The target is a TusA-related sulfurtransferase from Anaerobranca.

Target sequence: MKEHFFNCGTETSLDLKRLRKQLKEMEVNDRIVIRLEGADAQQSEGIVEELERQGFDFQPHGGHEREYYYTAIKTR

Starting nanobody, numbered sequentially along the chain: DVQLQASGGGSVQAGGSLRLSCVASQNVSSMEFIGWYRQVPGSQRERVALIVFGNINYAGSVEGRFTISRDNAKNSIYLQMNNLKPEDSAVYYCRAVVSRSYWGQGTQVTVSS

Modelled complex:
Amino acid sequence: MKEHFFNCGTETSLDLKRLRKQLKEMEVNDRIVIRLEGADAQQSEGIVEELERQGFDFQPHGGHEREYYYTAIKTR
Amino acid sequence: DVQLQASGGGSVQAGGSLRLSCVASQNVSSMEFIGWYRQVPGSQRERVALIVFGNINYAGSVEGRFTISRDNAKNSIYLQMNNLKPEDSAVYYCRAVVSRSYWGQGTQVTVSS
């Protein structure tokens, strides 16, 4: 089991492309925390789509002081 | 699993109003990604209105006419649709993202000229 971290910046298309590549390389039971800089709905839609496509269970978190992130585990 | 039951669709003339409801089987107050999408046959499902991390986002085509809201006591999300146009005709789906995406069964909205 490995733990991974990913930070989304302001370049949604590029960030999602990089996220897709990292998620593809993860093994089952690996975990990732995906951090966002803001509550951008299009960015969140993209993150959720990639997590579902690549076989992750995940949970969105609206953290304290505008810290937004997803925690996820690869299940297949 | 979360089950979502959508209702409130129907037929209305242009300029009219409808209110869509979506009742969840689990507590909506803890859901950080909820909202409404719509789909016409042959097209991709498109975003209408979302509440993501407490922030509301509307598609440009509906902003100022549609209002999304949440009623935690009733485990429901709503879409108030005012000044409806024929191009708003679609099947409307509610969505909740918890451990994955959960979708309502859809409710048809038909707006005639």

All structures and binding outcomes here are computed predictions, not measurements.

## Design 1: S99G

S99G, in CDR3, is predicted to be tolerated, with no real change, so the starting nanobody remains the incumbent. Serine and glycine both form a backbone-to-backbone hydrogen bond with target F58. That bond needs no side chain, which probably explains why the serine hydroxyl is dispensable.

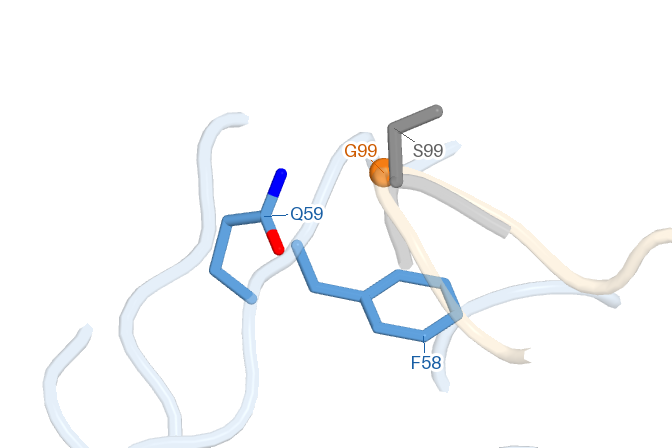
S99G beside target F58 and Q59, with the old side chain in gray, the new residue in orange and the target's residues in blue. Here and below, any dashes link polar atoms that lie close in one sampled model; the text counts only contacts that most of the models share.

## Design 2: E32W/V98T/S99G

E32W/V98T/S99G is expected to help, and becomes the incumbent. In CDR1, E32 touched only target P60, whereas the broad tryptophan ring lies along P60, H61, G62 and G63. In CDR3, threonine keeps the branched shape of the loosely engaged V98 but adds a hydroxyl, and it hydrogen-bonds to target Q59. The G99 backbone also bonds to Q59 while keeping its link to target F58. Since S99G alone is neutral, the gain probably involves W32, T98 or both.

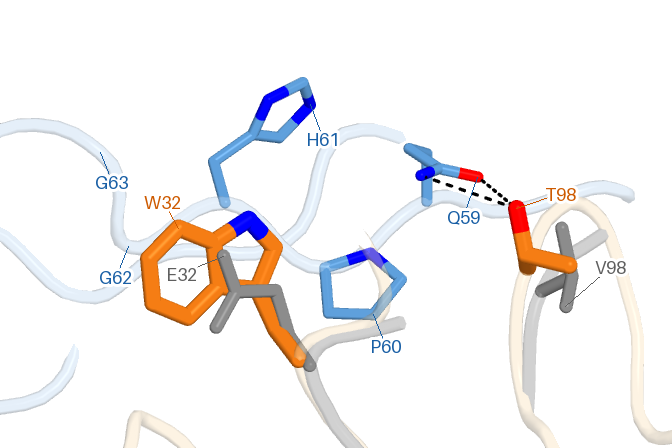
E32W and V98T with the target stretch from Q59 to G63.

## Design 3: I34V

The CDR1 mutation I34V is predicted to be tolerated but brings no gain, and is not kept. Neither residue makes lasting contact with the target, so trimming one carbon here presumably goes unnoticed at the interface.

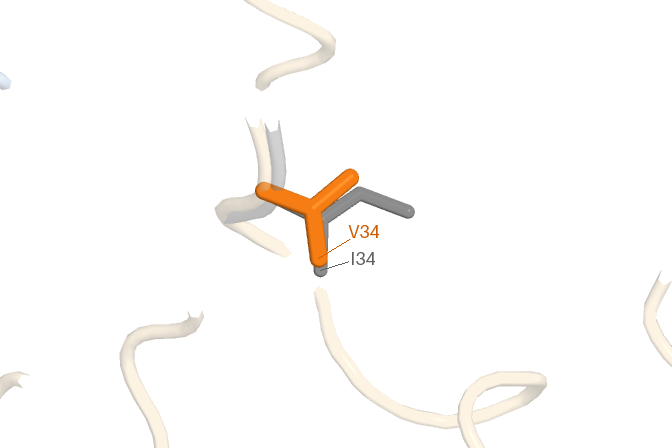
I34V, with no target residue near enough to draw.

## Design 4: F53Y

F53Y is expected to hurt badly. In the incumbent, this CDR2 phenylalanine nestles among target A39, P60, H61, G62, Y68 and Y70. Tyrosine adds hydrogen bonds to the backbone of target H61 and Y69 but loses Y70. Other binder contacts go too: W32 with H61, R47 with E45 and N55 with A39. Accommodating the hydroxyl likely shifts the ring and its neighbors, costing more than the new bonds repay.

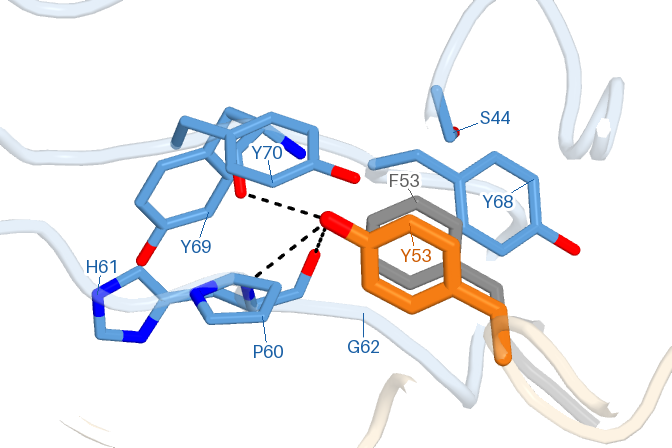
F53Y among target residues including P60, H61, Y68, Y69 and Y70.

## Design 5: F33Y/F53R/R95N

F33Y/F53R/R95N is predicted to be severely damaging. No reliable complex emerges, so only the old contacts offer clues. Binder F33 rests on the target helix at S44, E45 and V48, F53 fills its partly aromatic pocket, and R95 in CDR3 forms a salt bridge with target E52. Putting a charge in the pocket and removing the bridge could both be costly, but their effects cannot be separated.

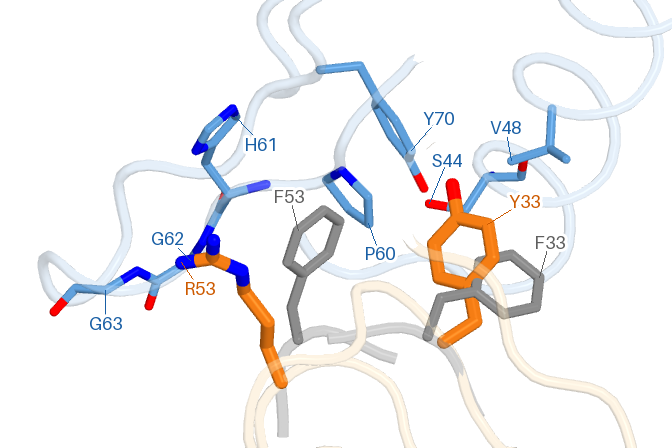
F53R and F33Y laid onto the incumbent's pose, near target S44, V48, P60 to G63 and Y70.

## Design 6: L50K

On its own, L50K in CDR2 is expected to hurt greatly. The leucine lies against target E45, and the lysine variant has no dependable binding pose. Lysine beside glutamate sounds attractive, but E45 already has partners in the binder's framework, a hydrogen bond from Y37 and a salt bridge from R47. Another charge may be hard to bury there.

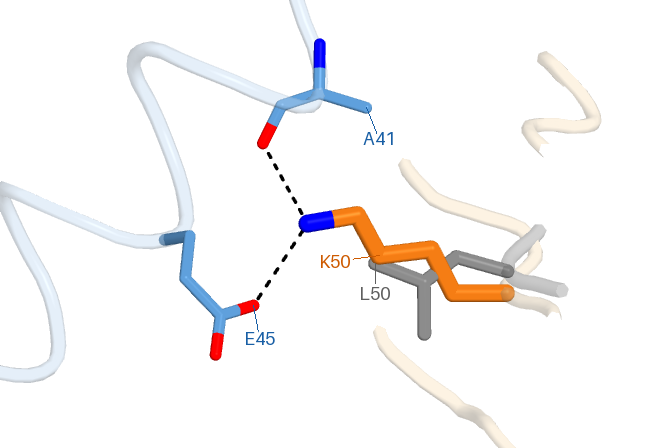
L50K next to target A41 and E45.

## Design 7: G99P

G99P is predicted to be highly damaging. The glycine backbone hydrogen-bonds to target F58 and Q59, whereas the proline variant cannot be placed with confidence. Proline has no amide hydrogen and restricts backbone angles, so it plausibly prevents CDR3 from pairing with the target strand.

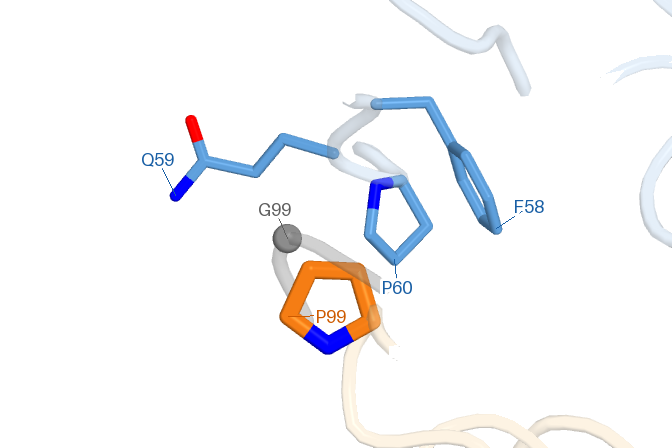
G99P beside target F58, Q59 and P60.

## Design 8: F53R/G99N/R100F

Together, F53R/G99N/R100F are expected to hurt severely, and the binding geometry becomes uncertain. Binder R100 only grazed target E52 and F58, while G99 paired with the strand and F53 was extensively packed. F53R is a natural suspect, since both designs carrying it lose their pose, but neither tests it alone.

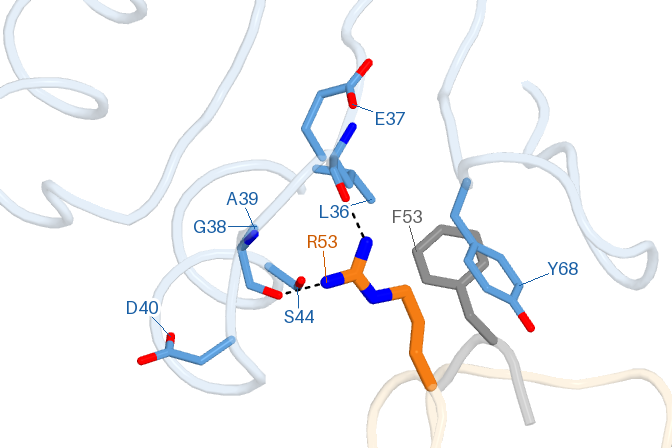
F53R with target L36 to D40, S44 and Y68.

## Design 9: F33A

F33A, in CDR1, is predicted to be very damaging. Phenylalanine covers target S44, E45 and V48, and with alanine no convincing complex forms. A methyl group cannot span that face of the helix, which suggests that the ring is one of the interface's anchors.

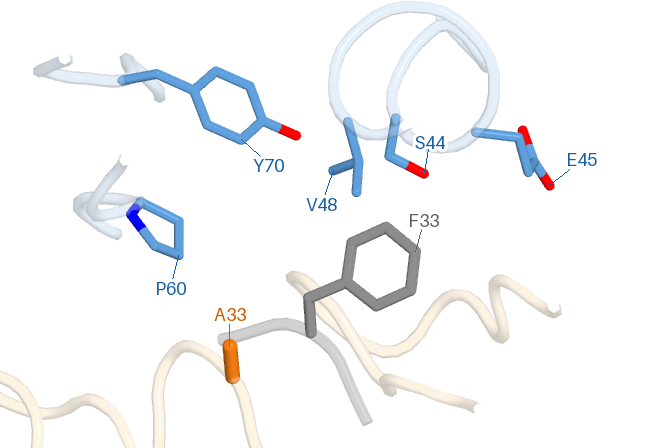
F33A facing target S44, E45, V48, P60 and Y70.

## Design 10: F33Y/N55S/G99N

F33Y/N55S/G99N is expected to hurt, leaving design 2 as the incumbent. Y33 retains the helix contacts, but the shorter S55 in CDR2 scarcely reaches target A39, where asparagine packed. N99 keeps the backbone bond to target F58 and loses the one to Q59. Binder T98 also lets go of Q59, V97 of P60 and R47 of its packing against E45. A displaced CDR3 could explain much of this, though no single mutation can be blamed.

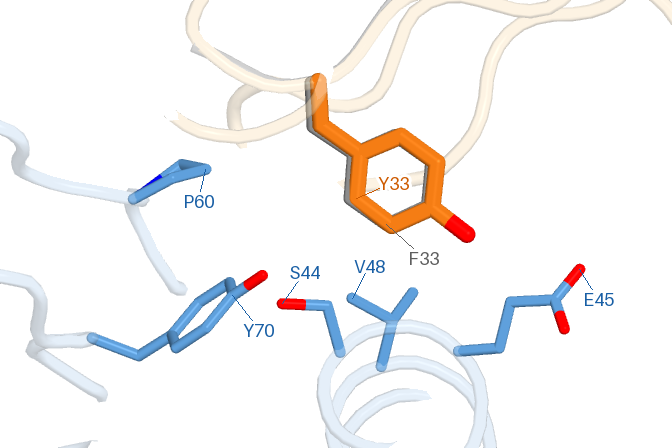
F33Y with target S44, E45, V48, P60 and Y70.

## Design 11: N57T

The CDR2 mutation N57T is predicted to be advantageous and is carried forward. Both asparagine and threonine sit against target A41, so the contacts do not explain the gain. Threonine's methyl group may simply suit that small nonpolar neighbor better.

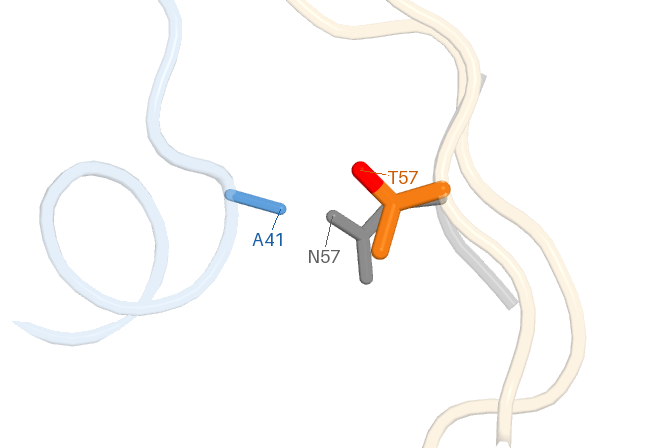
N57T beside target A41.

## Design 12: F53M/N55V/T98V

Against the new incumbent, F53M/N55V/T98V is predicted to be damaging. M53 keeps most of the pocket contacts, trading target A39 for Y69. V55 still touches A39 but cannot make the hydrogen bond that N55 now offers its backbone, and V98 gives up the bond to target Q59. Lost polar contacts and the exchange of a rigid ring for a flexible chain may each contribute.

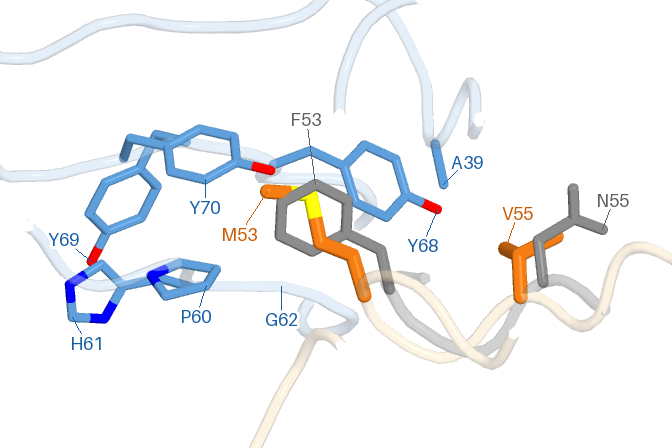
F53M and N55V among target A39, P60 to G62 and Y68 to Y70.

## Design 13: V52D/N55D/T98K

V52D/N55D/T98K is expected to hurt a great deal, and yields no trustworthy pose. In the incumbent, V52 rests on target A41, N55 bonds to the backbone of target A39 and T98 bonds to target Q59. Two aspartates probably fit poorly against an alanine patch that flanks target D40, and a long lysine may not reproduce threonine's short-range bond.

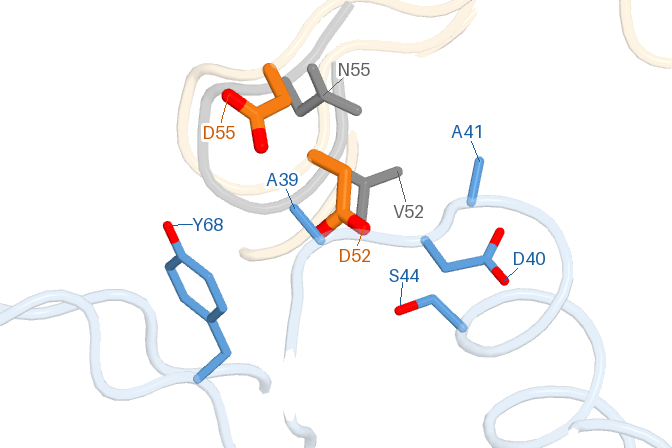
V52D and N55D laid onto the incumbent's pose, near target A39, D40, A41, S44 and Y68.

## Design 14: V52L

V52L is expected to help, and joins the incumbent. Valine reached only target A41, while leucine extends to A39 and S44 as well. Its neighbors adjust: binder R47 gains contact with A41, F53 gains L36, and N55 switches its hydrogen bond from the A39 backbone to Y68. Binder F33 and L50 no longer lie against target E45. The longer nonpolar side chain seems to fill space at the start of the helix well enough to outweigh those losses.

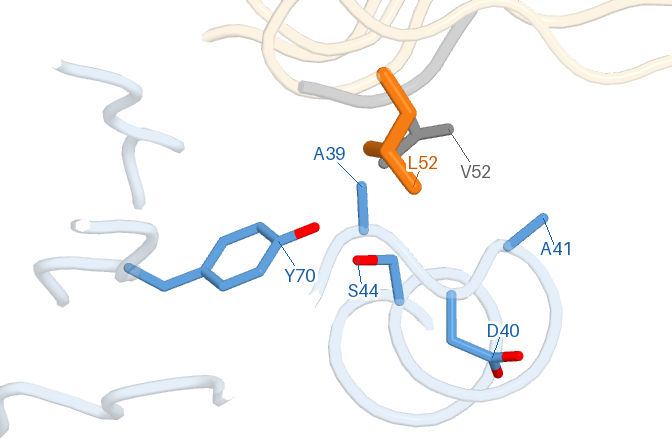
V52L with target A39, D40, A41, S44 and Y70.

## Design 15: L50V/G99R/R100Y

L50V/G99R/R100Y is predicted to be strongly damaging. Binder L50 now rests on target A41, which the shorter valine hardly reaches. R99 gains a salt bridge with target D57 and Y100 settles against target E52, but the backbone bond to F58 disappears, as does the contact of binder V97 with P60. The new side-chain contacts apparently cannot make up for the lost strand pairing and packing.

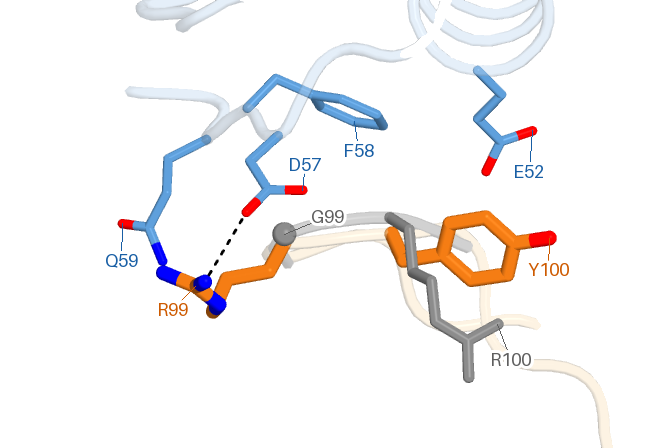
G99R and R100Y near target E52, D57, F58 and Q59.

## Design 16: R95Y

R95Y is predicted to be tolerated without improving anything, so the incumbent keeps arginine. By this stage R95 only brushes target E45, V48 and E52, and tyrosine just skims V48. Binder L52 picks up a contact with target D40. With the earlier salt bridge already absent, there is probably little to lose at position 95.

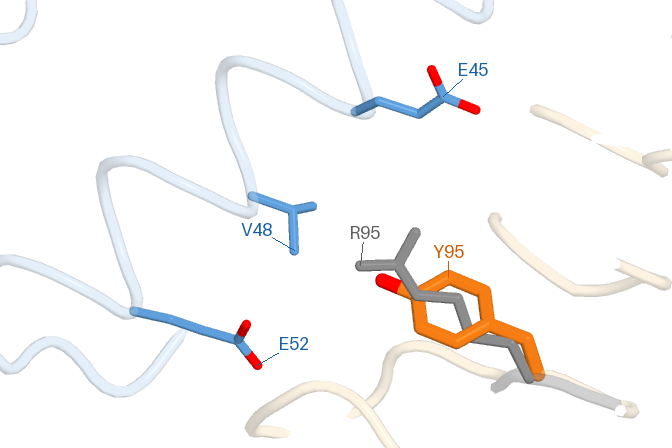
R95Y facing target E45, V48 and E52.

## Design 17: F33Y/G99L/R100K

F33Y/G99L/R100K is expected to hurt badly. The contacts do little to explain why: Y33 adds target P60, L99 keeps the backbone bond to target F58, and K100 and R95 form salt bridges with target D57 and E45, respectively. The only loss is between binder L52 and target A41. A buried hydroxyl at 33 or extra bulk at 99 might carry a hidden cost.

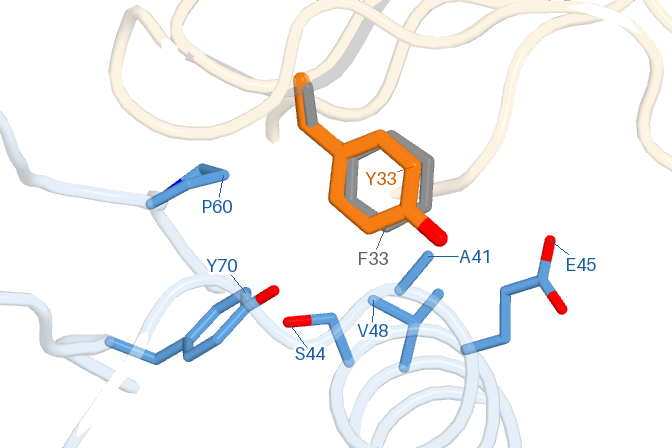
F33Y among target A41, S44, E45, V48, P60 and Y70.

## Design 18: F53W/T98E/G99L

F53W/T98E/G99L is predicted to be severely damaging, with no well-defined complex. Tryptophan may be too large for the space F53 occupies among target L36, A39, P60, H61, Y68 and Y70. The other two mutations could disturb the CDR3 bonds to target Q59 and F58, so the cause remains unresolved.

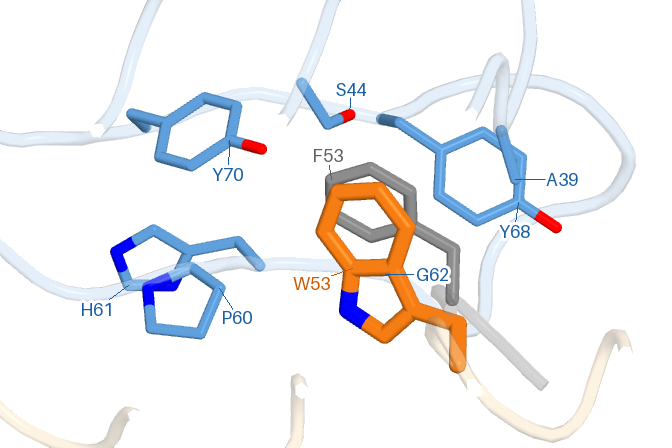
F53W with target A39, S44, P60 to G62, Y68 and Y70.

## The final design and what the target favors

The best overall is design 14, which carries E32W/V52L/N57T/V98T/S99G. It is predicted to bind far better than the starting nanobody, with a confidently modelled interface.

Final sequence: DVQLQASGGGSVQAGGSLRLSCVASQNVSSMWFIGWYRQVPGSQRERVALILFGNITYAGSVEGRFTISRDNAKNSIYLQMNNLKPEDSAVYYCRAVTGRSYWGQGTQVTVSS

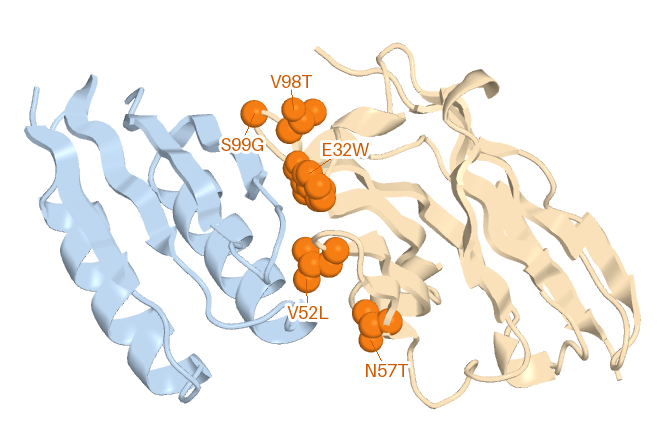
The final complex, with the target in pale blue, the binder in pale orange and side chains that differ from the start as orange spheres.

The predictions favor two phenylalanine anchors on the binder: F33 against the target helix at S44 and V48, and F53 in the pocket around P60, Y68 and Y70. Near target A39 and A41 they favor uncharged packing, with leucines at 50 and 52 and threonine at 57, while N55 supplies a hydrogen bond. A broad ring at 32 and a small hydrogen-bonding residue at 98 also look favorable, though they are only introduced together.

In CDR3, the preferred arrangement has V97 packed against target V48, F58 and P60, and a small residue at 99, glycine or serine, pairing with the F58 backbone. The helix's acidic residues keep polar partners: binder Y37 and R47 for E45, and S101 for E52. Binder positions 34 and 95 show some latitude.

The predictions argue against a hydroxyl on the ring at 53, alanine at 33, lysine at 50 and proline at 99. With less certainty, because the evidence comes from combinations, they also disfavor tyrosine at 33, other replacements at 53, acids at 52 and 55, and larger residues at 99. On this target, extra hydrogen bonds or salt bridges are not expected to help when they cost the existing packing or backbone pairing.